Researcher: The target is an ArsR family transcriptional regulator from Thermodesulfobium, possibly just one domain of it.

Target sequence: MLQLFDAHAELCKSLSSSKRLMIIAMLAEGEANVTEIAKTIGARPSTVSQHLAILRSHNLVEARKEGKTIYYSLSDKRLGEACNLIRQILYETMKKKGNFAKEMSLESNFLCFKIKK

Starting binder, an 83-residue minibinder: SQADREVAELRRQFFELRGETIGQYNELIGELKASGASKERVERAETQLRMQLAIIRKHFERLIREVAARHGVPVSRYAHALQ

Predicted structure:
Amino acid sequence: MLQLFDAHAELCKSLSSSKRLMIIAMLAEGEANVTEIAKTIGARPSTVSQHLAILRSHNLVEARKEGKTIYYSLSDKRLGEACNLIRQILYETMKKKGNFAKEMSLESNFLCFKIKK
Amino acid sequence: SQADREVAELRRQFFELRGETIGQYNELIGELKASGASKERVERAETQLRMQLAIIRKHFERLIREVAARHGVPVSRYAHALQ
């Protein structure tokens, strides 16, 4: 029990970056290479590689080589689902407190899974 | 084929959602610029748009792969469905 809580705390530390959470959200829908991730989240490829190394050291992402390109994916898609649920909670909390902005409203329309499965 | 019909409907849904998302963010970005919002706030909205479009595309690509798998059709048949 305590050992699992310690492991959980270490996992949460690995998620304590907006950029890493963005990478997880992107990978939750499918694999991507460093160039694709960097363009999407607006970061340098070297920065993305550093974030991926952190995620990989915690076994949260896997890498596969296809030719000269390395593709990353989530080790478990449920990580993406869990992170999305946390974002839904944050959205609802901020909405109740009146700390609501249009940017957050548009983000919630997607993150609340308005896309049909 | 049934797979082709399912992919055609997914393609229609993808472009509808993509267009709605682009429109909503273009409206927001225009309002931010008109109100004198900081470059950082505008750039954040632009990053959110790129992020949402990437997630939407990957989501529908996955759904198409699942359709192909269910019907025993090679995924390459639909390589350009979302273009």

Where does it sit?

Modeller: The binder's helix 2 lies across the target's M22, A25, M26 and T40, beside acidic E29 and E36, and reaches F110 and I115. Helix 1 meets the target's K102, E103 and L106. Every structure and outcome here is a computed view of the interface, not a laboratory measurement.

Researcher: Does Q48G+I55M gain or lose affinity against the start?

Modeller: It gains predicted affinity and becomes the reference. Both edits are in helix 2. Q48 only grazes the target, and glycine makes no steady contact. M55 keeps isoleucine's packing on target A25 and F110 and adds E29, perhaps through its longer, flexible side chain. The edits share the credit.

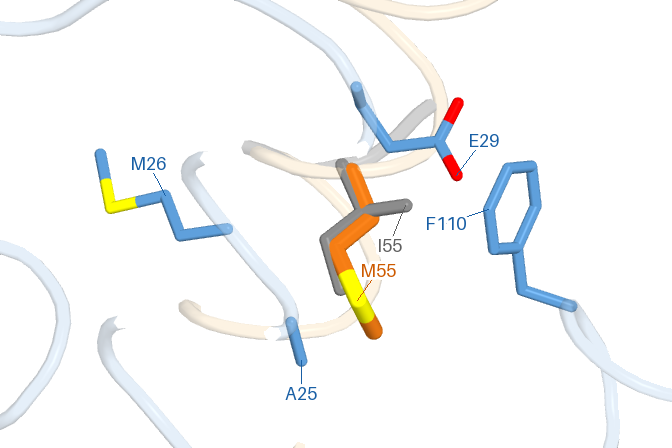
I55M beside target A25, M26, E29 and F110, with the old side chain gray, the new one orange and target residues blue. In every panel, a dashed line is a polar contact in that particular model; only those that persist from model to model count as bonds in the text.

Researcher: Characterise the outcome of Q24Y+A54T.

Modeller: Predicted binding is impaired. In helix 1, Q24 packs on target L106 and hydrogen-bonds to N109; tyrosine trades both for F110. T54 settles against target T40, but the pose shifts, and binder L17, Y25 and L28 lose contacts. The bulky ring may be displacing helix 1.

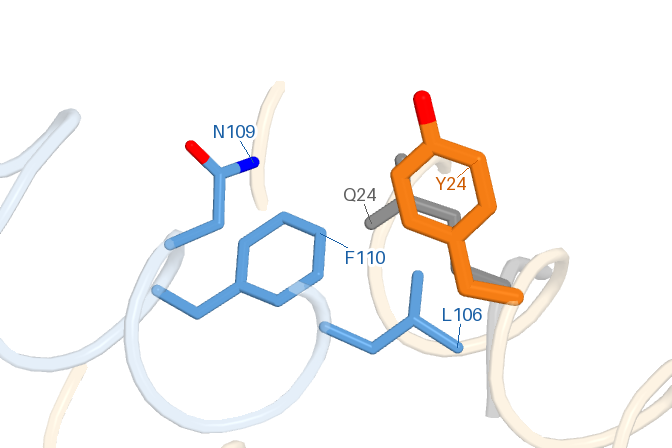
Q24Y with target L106, N109 and F110.

Researcher: Is binding preserved, improved or reduced with E31V+R41Y?

Modeller: Greatly reduced in the prediction. Binder E31 and R41 form salt bridges with target K102 and E103, respectively, which neither replacement can do. The design has no reliable placement, so the cause is uncertain.

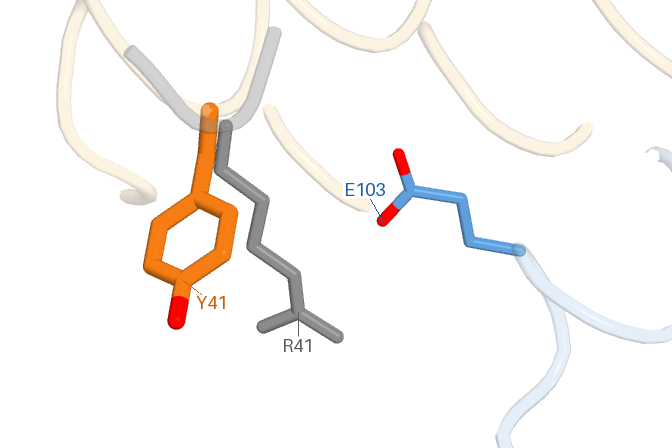
R41Y with target E103.

Researcher: Gain, loss or no change from K58A?

Modeller: A predicted loss. Binder K58 lies along target M26, E29 and G30, hydrogen-bonds to the target's E31 backbone and forms a salt bridge with E36. Alanine retains only the E29 contact, suggesting that lysine's length and charged tip are useful here.

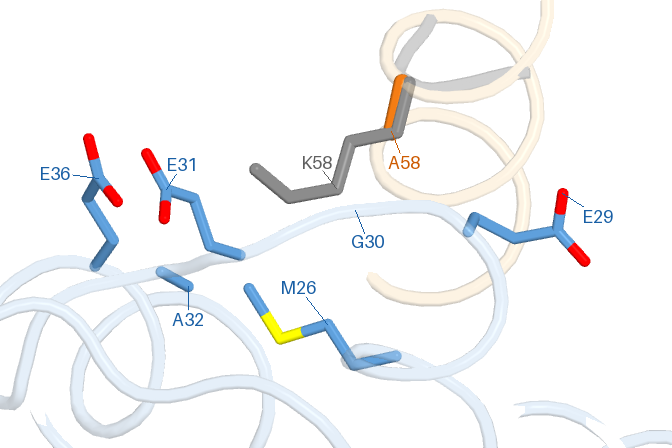
K58A with target M26, E29, G30, E31 and E36.

Researcher: Does M51L gain or lose affinity?

Modeller: It gains predicted affinity and joins the reference. Both side chains rest on target M22 and T40, so the contacts don't explain it. Leucine, being less flexible, may cost less to hold in place.

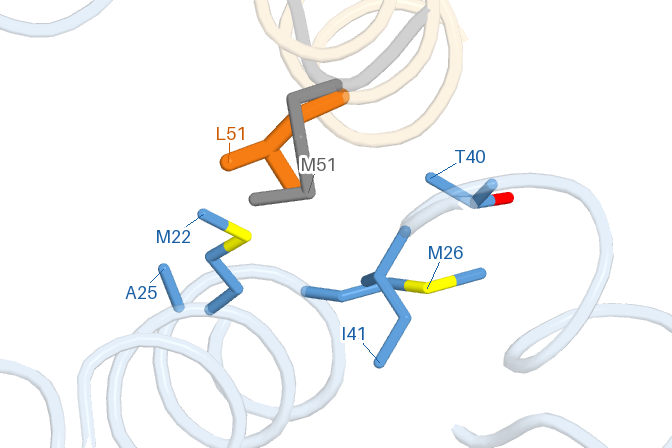
M51L with target M22, A25, M26, T40 and I41.

Researcher: How would you characterise Y25L+M55N?

Modeller: Predicted binding is severely impaired, with no dependable pose. The design gives up Y25, which touches target L106 and hydrogen-bonds to the E107 backbone. It also puts a polar amide where M55 meets target A25, E29 and F110, plausibly a poor match for that largely nonpolar patch. Either edit could be responsible.

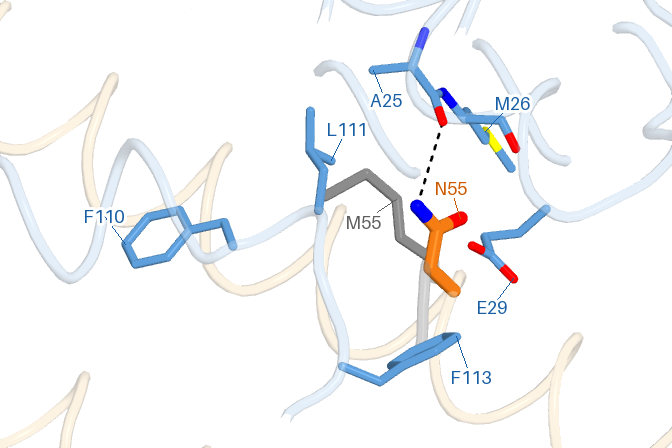
M55N with target A25, M26, E29 and F110.

Researcher: Does A54V+H59R preserve, improve or reduce binding?

Modeller: It improves predicted binding, and both edits enter the reference. Valine adds target T40 to alanine's M26 contact. Arginine turns histidine's hydrogen bond with target E29 into a salt bridge and also bonds to the F110 backbone. Binder Q13 picks up target I115 and K116 as well. Both edits look helpful, but neither is isolated.

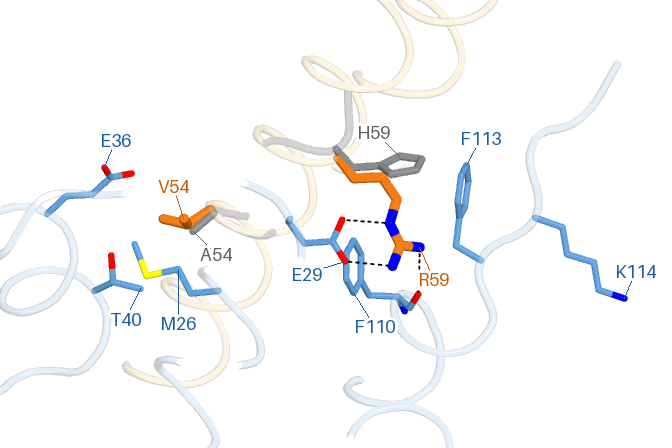
A54V and H59R with target M26, E29, T40, F110 and K114.

Researcher: Gain, loss or no change from K58R+R59S?

Modeller: A large predicted loss. R58 keeps the salt bridge to target E36 but no longer lies on M26. Serine still touches target F110, yet loses its backbone bond and the E29 salt bridge. Binder Q13 also lets go. Keeping the charge at 58 is apparently not enough.

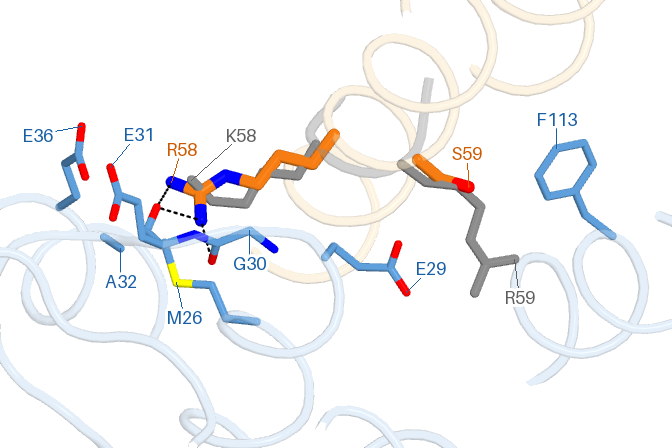
K58R and R59S with target M26, E29, G30, E31 and E36.

Researcher: Does Q13M+M55F gain or lose affinity?

Modeller: It loses much predicted affinity. In helix 1, methionine forfeits Q13's hold on target K116 and only brushes I115. F55 touches the same residues as M55, but binder V54 and K58 come off target M26. The rigid ring may crowd its neighbours, though the Q13 edit could matter as much.

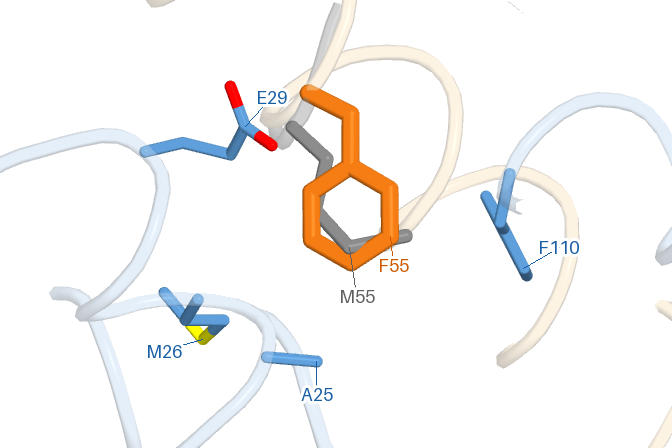
M55F with target A25, M26, E29 and F110.

Researcher: Characterise E31D+L32Y.

Modeller: Predicted binding is essentially unchanged, so the reference stays. Aspartate keeps the salt bridge to target K102. Y32 hydrogen-bonds to target E103, which leucine hardly reaches, while binder R41 loses its bridge there. One polar contact seems to replace another.

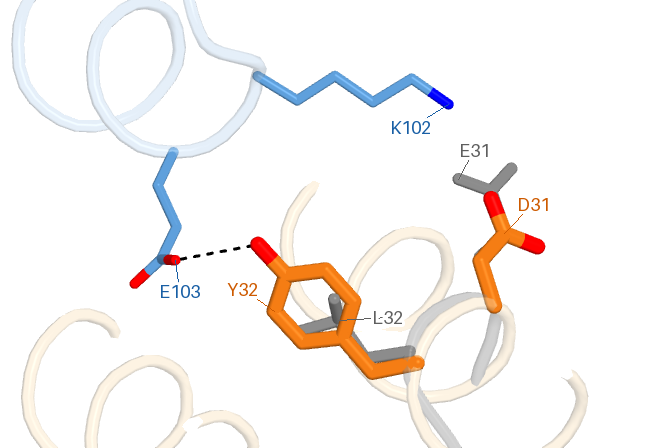
E31D and L32Y with target K102 and E103.

Researcher: Is binding preserved, improved or reduced with Q24K+L51M?

Modeller: Preserved in the prediction, and the reference stands. Lysine stays on target L106 without the N109 hydrogen bond, and methionine keeps M22 and T40. Leucine's earlier advantage doesn't show here, perhaps masked by the accompanying edit or the changed neighbours.

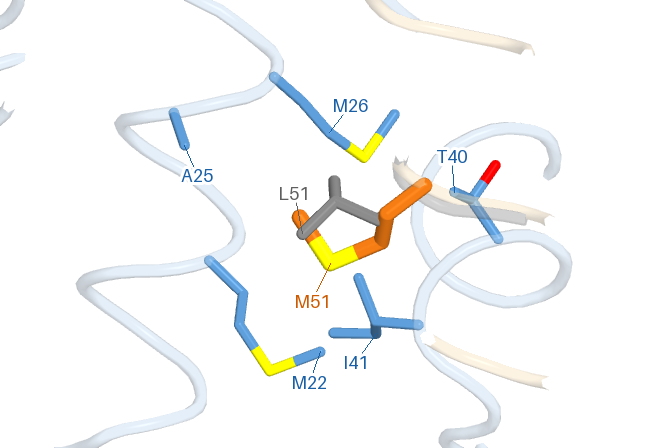
L51M with target M22, A25, M26, T40 and I41.

Researcher: Gain, loss or no change from K58I+R59K?

Modeller: A large predicted loss. Isoleucine retains the packing at 58 but cannot bond to target E36 or the target's E31 backbone. K59, although positive, only rests on target F110, without arginine's E29 salt bridge or backbone bond. Losing both acidic partners probably explains the drop.

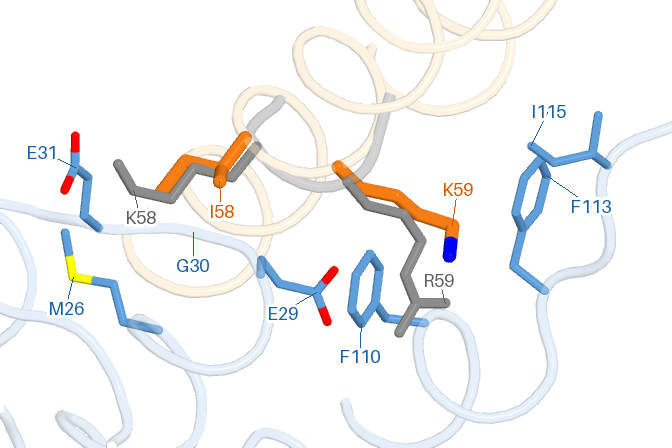
K58I and R59K with target M26, E29, G30, E31 and F110.

Researcher: Does Q24E+L63G gain or lose affinity?

Modeller: Neither, by prediction, so the reference is unchanged. Glutamate keeps target L106 and drops the N109 bond, while glycine gives up leucine's contact with target I115. Neither lost contact appears essential.

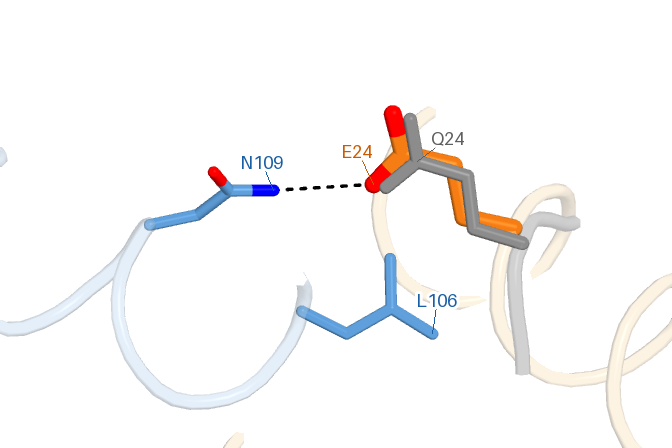
Q24E with target L106 and N109.

Researcher: Characterise Y25T+K58Q.

Modeller: Predicted binding is impaired. The small threonine scarcely reaches target L106, where tyrosine packs. Glutamine keeps the bond to the target's E31 backbone but loses M26 and the E36 salt bridge. That echoes K58A, although the missing ring may contribute.

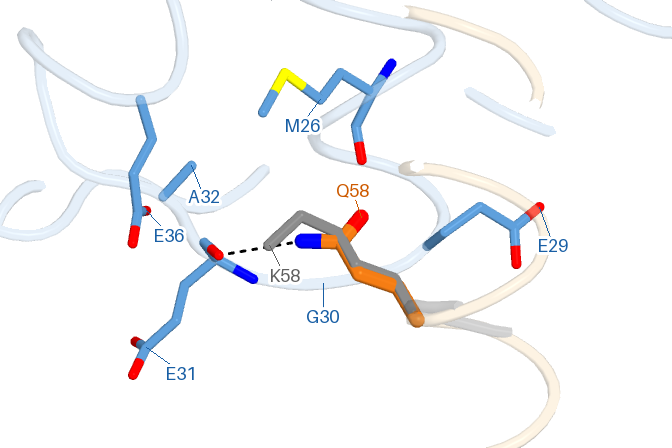
K58Q with target M26, E29, G30, E31 and E36.

Researcher: Does A45N preserve, improve or reduce binding?

Modeller: Predicted binding is preserved, and the edit is not kept. Alanine, in helix 2, has no steady contact; asparagine touches and hydrogen-bonds to target E103. Meanwhile binder R59 loses its bond to the target's F110 backbone, possibly cancelling any benefit.

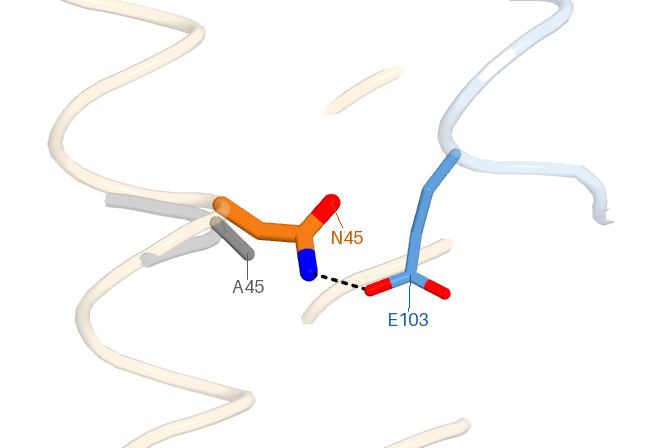
A45N with target E103.

Researcher: Gain, loss or no change from E31K+L63V?

Modeller: No appreciable predicted change, so the reference holds. Valine touches target I115 as leucine does. Binder K31 replaces a salt bridge with a like charge near target K102, suggesting that this bridge contributes little.

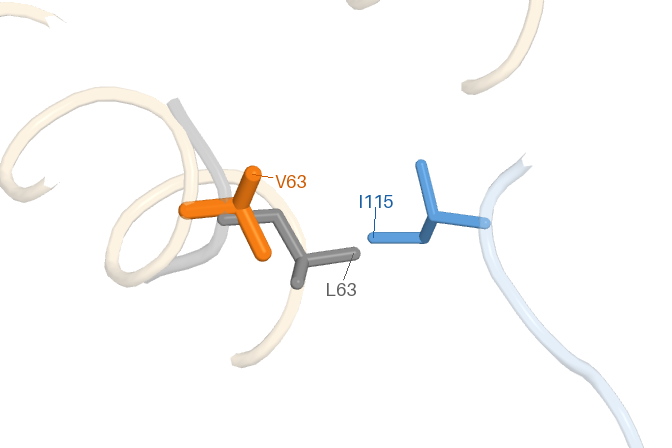
L63V with target I115.

Researcher: Which design is best overall?

Modeller: The one carrying Q48G+M51L+A54V+I55M+H59R, all in helix 2. It has a confidently modelled interface and is predicted to bind far better than the start.

Final sequence: SQADREVAELRRQFFELRGETIGQYNELIGELKASGASKERVERAETGLRLQLVMIRKRFERLIREVAARHGVPVSRYAHALQ

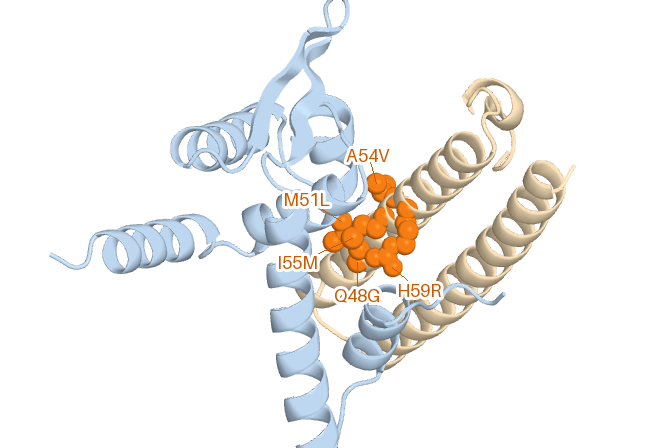
The final complex, with the target pale blue, the binder pale orange and side chains that differ from the start as orange spheres.

Researcher: What does this target want from a binder?

Modeller: The predictions favor medium-sized nonpolar side chains at binder 51, 54 and 55, here leucine, valine and methionine, covering target M22, A25, M26, T40 and F110. Beside them, they favor K58 reaching target E36 and R59 reaching E29. On helix 1, they support keeping Y25 on target L106 and Q13 by K116, though neither is edited alone.

Binder positions 31, 32, 45 and 63 look more forgiving, as does 24 with lysine or glutamate, and extra hydrogen bonds to target E103 bring no predicted gain. Avoid shortening or neutralising K58. On the weaker evidence of paired edits, also avoid replacing R59, even with lysine, putting asparagine or phenylalanine at 55 or tyrosine at 24, and combining E31V with R41Y.